# Designing a minibinder against ComJ

The surface that this binder covers on competence protein J (ComJ), from Bacillales, is made mostly of loops, with a few helix and strand residues. It mixes aromatic and aliphatic side chains with polar and charged ones.

Target sequence: MDSTPVTQEVDMILSHHQLQVRSRDFNEDFCQWGDINVAQGVILHPGYITLDPLLEDTFGACVKLSLRDQFQEDGLAQRRLVVPFEVMERDRLEVLSVQKSFPIELPLENGNYALYFEIAVDKEVYCRLTFVATEERIQPKFLMNDDWGAIEDQLIVEGYR

The 63-residue starting binder: GPSKIEHFKAPSFEEVDRRSEEIIQEFMREVGVTSKADLVIKVYLYRDKDGILHVTVFAELLN

Backbone model:
Amino acid sequence: MDSTPVTQEVDMILSHHQLQVRSRDFNEDFCQWGDINVAQGVILHPGYITLDPLLEDTFGACVKLSLRDQFQEDGLAQRRLVVPFEVMERDRLEVLSVQKSFPIELPLENGNYALYFEIAVDKEVYCRLTFVATEERIQPKFLMNDDWGAIEDQLIVEGYR
Amino acid sequence: GPSKIEHFKAPSFEEVDRRSEEIIQEFMREVGVTSKADLVIKVYLYRDKDGILHVTVFAELLN
Repeated sequence: MDSTPVTQEVDMILSHHQLQVRSRDFNEDFCQWGDINVAQGVILHPGYITLDPLLEDTFGACVKLSLRDQFQEDGLAQRRLVVPFEVMERDRLEVLSVQKSFPIELPLENGNYALYFEIAVDKEVYCRLTFVATEERIQPKFLMNDDWGAIEDQLIVEGYR
Repeated sequence: GPSKIEHFKAPSFEEVDRRSEEIIQEFMREVGVTSKADLVIKVYLYRDKDGILHVTVFAELLN
């Protein structure tokens, strides 16, 4: 079994609580932040995910994407969560900030994935997005307690809330 | 404490700043504070393929 992941790194300017991952065209209805979305830092729609990457300021971060057989935790993560991510249109796979979008070049196929999101700091802030193919849609949840209010195993509410 | 969420579209960051400030000031008047230090303020922003900014302003009074 080959354990070597396929990876991609992008340098992004992150601001206004926006790091998006999507496999479909822009949809205004998927961009709305309700009270629960704000509290959990996530808007979750099929193939269309918005993640709050950290604090108030505009900052540069390396966003590290990978496709793996199994998720490997980053020991430096300060937030960790997993959400279902459906690849609906593989030609429309993007990771985006307010400033710019980048095509996701990982060899993802249409289908179901677990998408793990981690915010970590070594010398600088970076984000990891890890895709793991799944047979069925997984349950979205936080994977650790953190300083932004997440509790390990707490469910992430889907949709606009 | 009390909170407010407002949504709007804007063609530029200048308009985002202007509209967001109006919303925050209105909220401050509504809850009776004069300092942003008494609030949690978050401005969420996303740009669509046409270049239009989609904005959510969240404000909450600290207790």

Each mutant is compared with its parent, the best design so far. All structures and outcomes here are computed predictions, and none has been measured in an experiment.

## 1. Y44F

Problem: What happens when Y44F removes a hydroxyl from the binder's second strand?

Solution: Predicted affinity is about the same. Phenylalanine rests against the target's H17, W33 and V38 just as tyrosine does, which suggests that the ring matters more than its hydroxyl. The parent is kept.

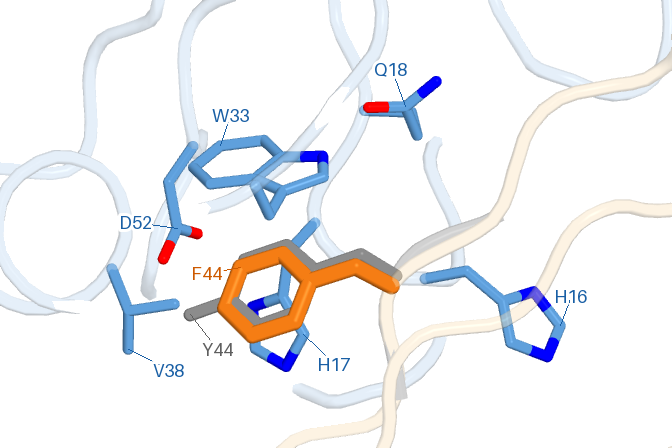
Y44F, with the old side chain in gray, the new one in orange, and target residues including H17, W33 and V38 in blue. These views use one predicted model apiece and draw its polar contacts as dashes; the discussion ignores those that don't recur across predictions.

## 2. K9Y

Problem: How does the binder respond to K9Y, which trades a positive charge in the first strand for an aromatic ring?

Solution: Predicted binding hardly changes. The salt bridge to target E28 becomes a hydrogen bond to the same residue. Either the new bond compensates or the salt bridge contributes little. Lysine stays.

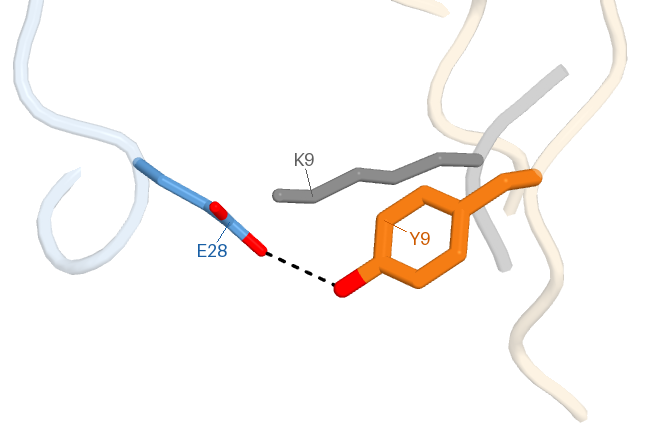
K9Y beside target E28.

## 3. Y44D

Problem: Y44D puts a short, acidic side chain in the second strand. What follows?

Solution: The mutant is predicted to bind more weakly and is set aside. Its placement on the target is uncertain, so its contacts cannot be read reliably. A plausible cause is that aspartate cannot replace the ring's packing against target H17, W33 and V38.

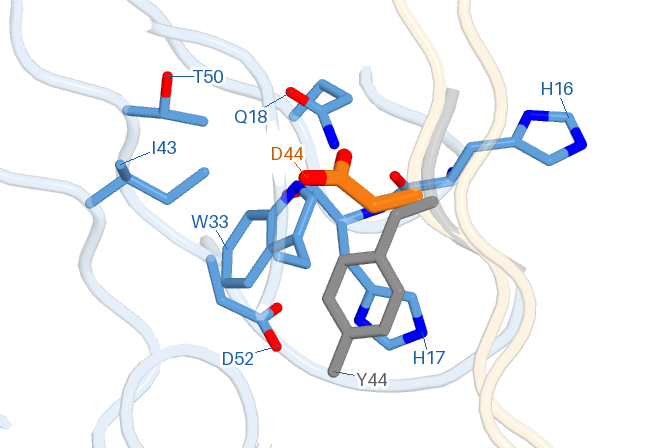
Y44D laid onto the parent's pose, near target H17, Q18, W33 and D52.

## 4. R47M

Problem: What does R47M do by replacing a charged residue in the second strand with a flexible, nonpolar one?

Solution: Predicted affinity increases greatly, and this mutant becomes the parent. Arginine only grazes target V98, whereas methionine settles against target Q99. Elsewhere, binder F13 gains contact with Q99, and binder Y46 both touches and hydrogen-bonds to target Q18. An uncharged side chain may let this part of the binder sit more snugly against the target's loops.

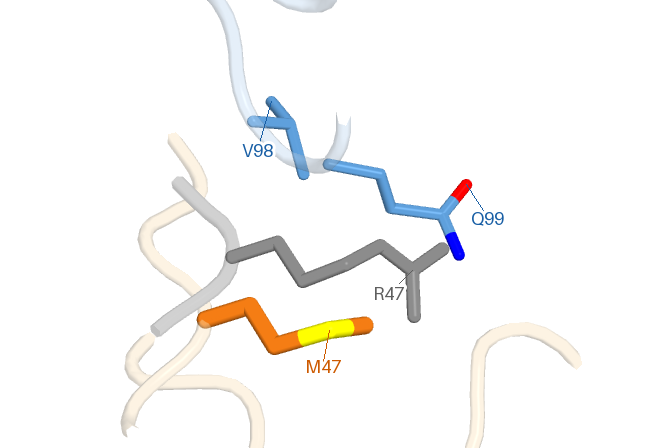
R47M beside target V98 and Q99.

## 5. F13Y

Problem: F13Y adds a hydroxyl to a ring in the binder's helix. How does the mutant compare?

Solution: It is predicted to bind about as tightly as the parent. Phenylalanine lies against target V98 and Q99, while tyrosine only brushes these residues and target H16. The lighter contact carries no clear penalty, but the hydroxyl brings no evident benefit, so phenylalanine remains.

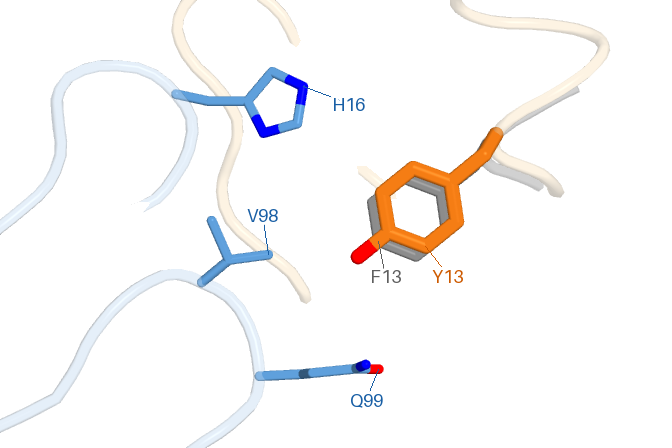
F13Y near target H16, V98 and Q99.

## 6. L45V

Problem: What is the effect of L45V, which shortens an aliphatic side chain in the second strand?

Solution: The mutant is predicted to bind more tightly, and L45V is carried forward with R47M. Valine keeps leucine's contacts with target H16 and V98 and adds a backbone hydrogen bond to target Q18. Binder F13 now reaches H16, although binder Y46 loses its hydrogen bond to Q18. Valine's compact, beta-branched shape suits strands and may help this one fit against the target.

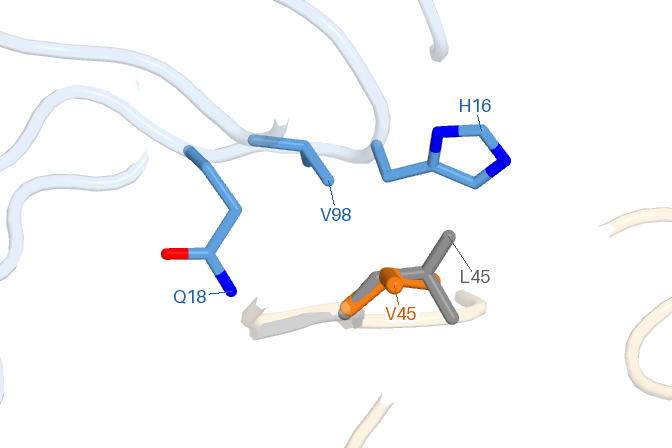
L45V among target H16, Q18 and V98.

## 7. Y44W

Problem: Y44W enlarges an aromatic side chain in the second strand. Which way, if any, does predicted affinity move?

Solution: Predicted affinity decreases sharply, so tyrosine stays. Tryptophan still meets target H17, W33 and V38 and adds a hydrogen bond to the H17 backbone. Binder H7 gains contact with W33, but binder T56 loses its hydrogen bond to that residue's backbone. The larger ring may disturb the neighboring fit, though the contacts alone do not explain so large a loss.

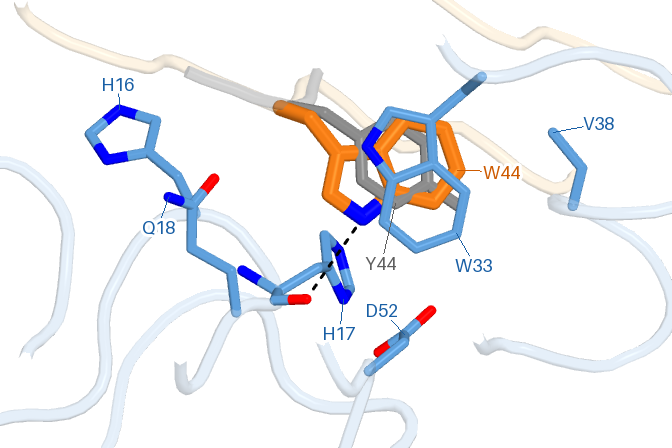
Y44W with target residues including H17, W33 and V38.

## 8. V45W

Problem: How does V45W, which puts a large aromatic group in the second strand, fare?

Solution: This mutant is predicted to bind much more weakly, and valine is retained. Tryptophan preserves the contacts with target H16, Q18 and V98, reaches target Q99 and hydrogen-bonds to H16. Binder Y44 and Y46 also gain contacts. However, binder H7 leaves target Q32, binder K9 loses its salt bridge to target E28, and binder F13 leaves H16. The added bulk probably shifts the whole interface, outweighing the local gains.

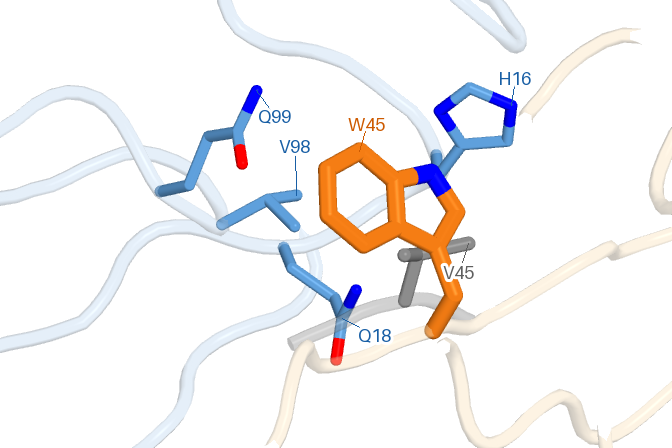
V45W among target H16, Q18, V98 and Q99.

## 9. F13T

Problem: F13T exchanges a ring in the helix for a small, polar side chain. What is the result?

Solution: There is a large decrease in predicted affinity, and the parent stands. Phenylalanine spans target H16, V98 and Q99, but threonine only skims Q99. Binder T56 also loses its hydrogen bond to the backbone of target W33. Since tyrosine is tolerated here, the position seems to need a large ring.

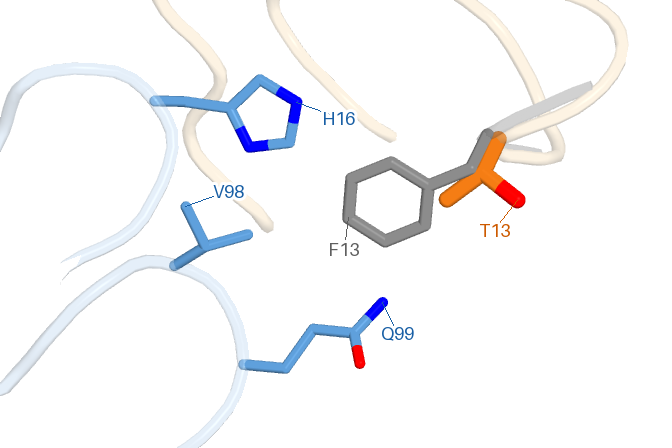
F13T near target H16, V98 and Q99.

## 10. Y46A

Problem: What happens when Y46A reduces a tyrosine side chain in the second strand to a methyl group?

Solution: Predicted affinity increases, and Y46A joins R47M/L45V in the parent. Tyrosine presses against target Q18, Q20, F26, C31 and T50, with hydrogen bonds to target W33 and T50. Alanine touches only C31. The contacts do not explain the gain. Perhaps fitting the ring among these partly polar residues costs more than its interactions repay.

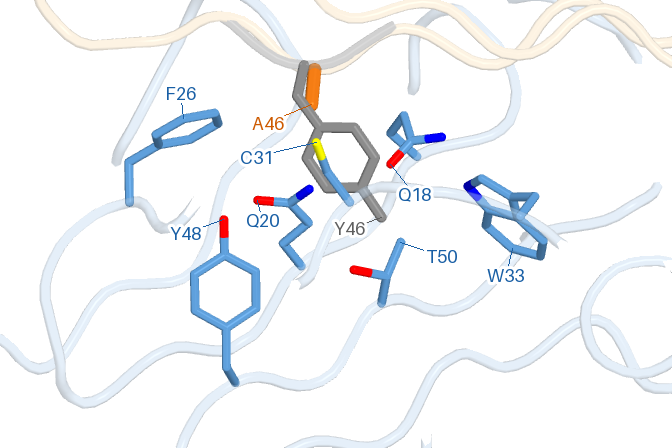
Y46A with target residues including Q18, Q20, F26, C31, W33 and T50.

## 11. M28K

Problem: M28K introduces a positive charge into the binder's helix. Does it matter?

Solution: Predicted affinity is essentially unchanged. Neither methionine nor lysine makes lasting contact with the target, which probably explains the indifference. The mutation is not carried forward.

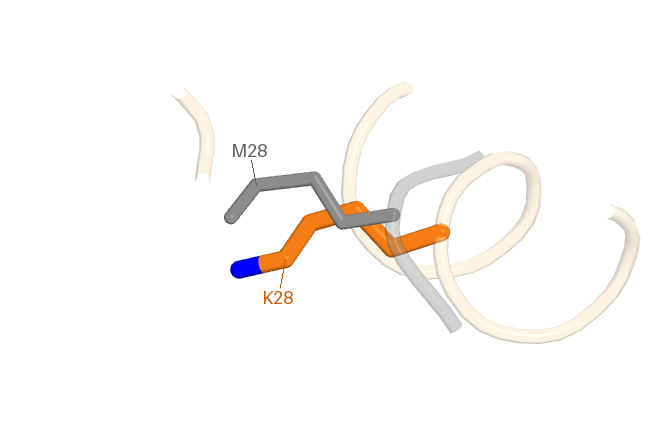
M28K on the binder, with no target residue close enough to be drawn.

## 12. H54Y

Problem: How does H54Y, a swap between rings in the third strand, affect the design?

Solution: Mutant and parent are predicted to bind similarly. Histidine lies against target F26, E28 and C31. Tyrosine keeps F26 and E28 and forms a hydrogen bond to E28, but gives up C31. The gain and loss may cancel, and histidine stays.

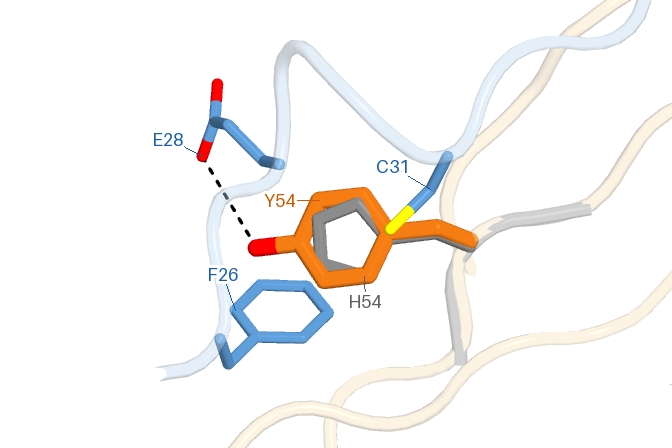
H54Y beside target F26, E28 and C31.

## 13. Y44F

Problem: With the next three residues of the second strand now changed, what does Y44F do?

Solution: Again, predicted affinity holds about steady. Both rings contact target H17, W33 and V38, so the hydroxyl appears dispensable in this setting too. The parent keeps tyrosine.

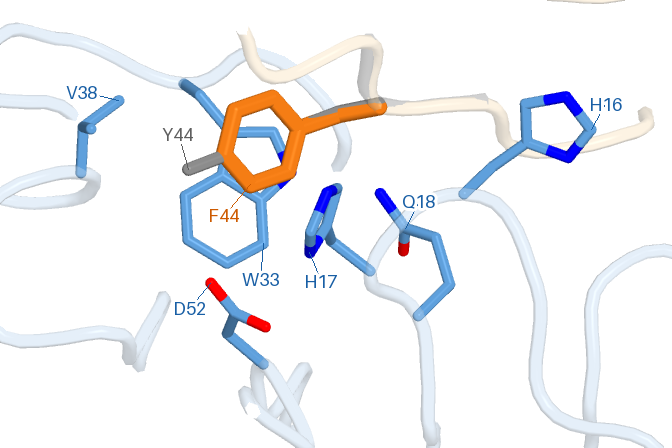
Y44F with target residues including H17, W33 and V38.

## 14. D48I

Problem: D48I replaces an acidic residue in the second strand with a branched, hydrophobic one. What follows?

Solution: The mutant is predicted to bind more weakly, so aspartate remains. Either side chain touches target F26, but with isoleucine, binder H54 leaves F26 and meets target Q32. Binder T56 also loses its hydrogen bond to the backbone of target W33. The mutation may therefore act indirectly, by unsettling the third strand.

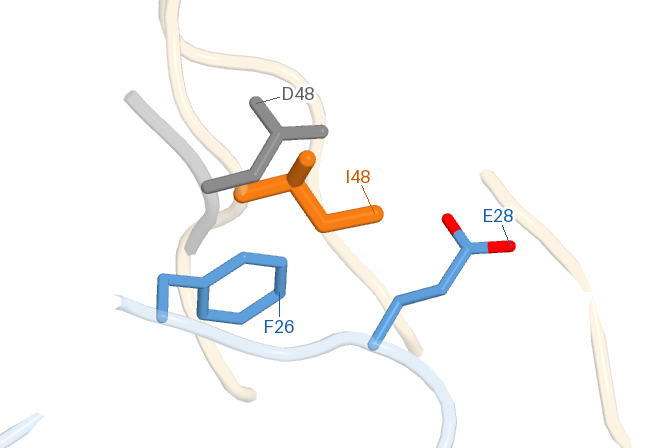
D48I near target F26 and E28.

## 15. K9L

Problem: What comes of K9L, which makes a charged position in the first strand nonpolar?

Solution: Predicted binding is about level with the parent's, and lysine is kept. Leucine loses the salt bridge to target E28 and finds no stable contact in its place. Together with K9Y, this suggests that the salt bridge adds little, as is common for charge pairs exposed to water.

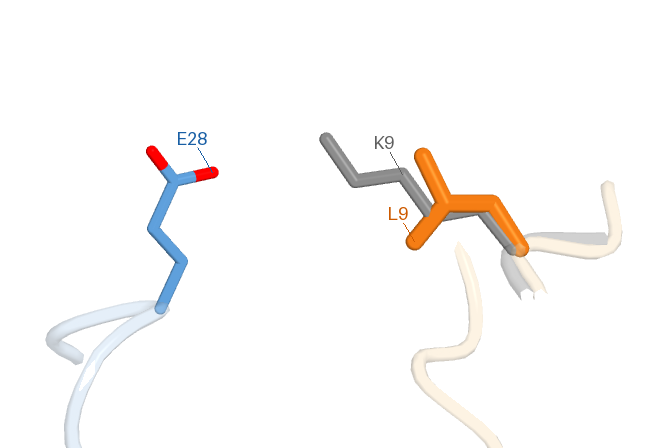
K9L with target E28.

## 16. K42H

Problem: K42H puts a mostly neutral ring in place of a lysine in the second strand. How does it compare?

Solution: No clear change in predicted affinity results, and the parent is retained. Histidine maintains the contact with target H17 but lacks lysine's salt bridge to target D52. That charge pair also seems to be optional.

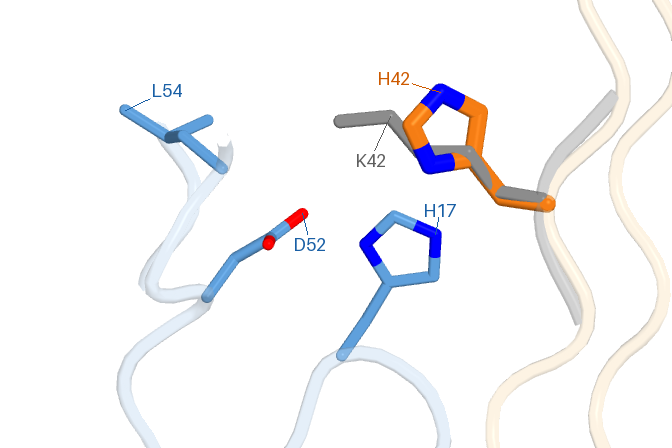
K42H near target H17, D52 and L54.

## What ComJ wants from a binder

The best design carries L45V/Y46A/R47M. It is predicted to bind far more tightly than the starting binder, and its interface is modelled with confidence.

Final sequence: GPSKIEHFKAPSFEEVDRRSEEIIQEFMREVGVTSKADLVIKVYVAMDKDGILHVTVFAELLN

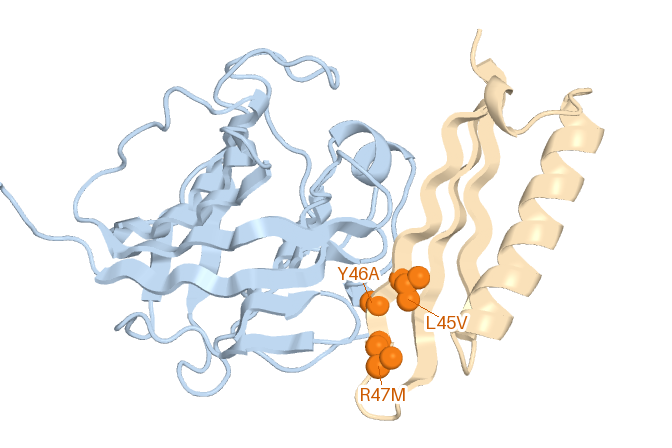
The final complex, with the target in pale blue, the binder in pale orange, and the L45V/Y46A/R47M side chains as orange spheres.

The predictions favor an interface built around the binder's second strand, supported by its helix. Binder position 44 calls for tyrosine or phenylalanine against target H17, W33 and V38. Compact valine suits binder position 45, beside target H16 and V98, and alanine is preferred to tyrosine at position 46, over target C31. The target's V98 and Q99 are best served by methionine at binder position 47 and an aromatic ring at position 13.

The predictions argue against tryptophan at binder positions 44 and 45, aspartate at 44, threonine at 13 and isoleucine in place of aspartate at 48. Several of these mutants lose the hydrogen bond from binder T56 to the backbone of target W33, so it appears worth preserving. Binder positions 9, 28, 42 and 54 tolerate the substitutions tried. Overall, the predictions favor side chains of well-matched size along the second strand over added bulk or a longer list of contacts.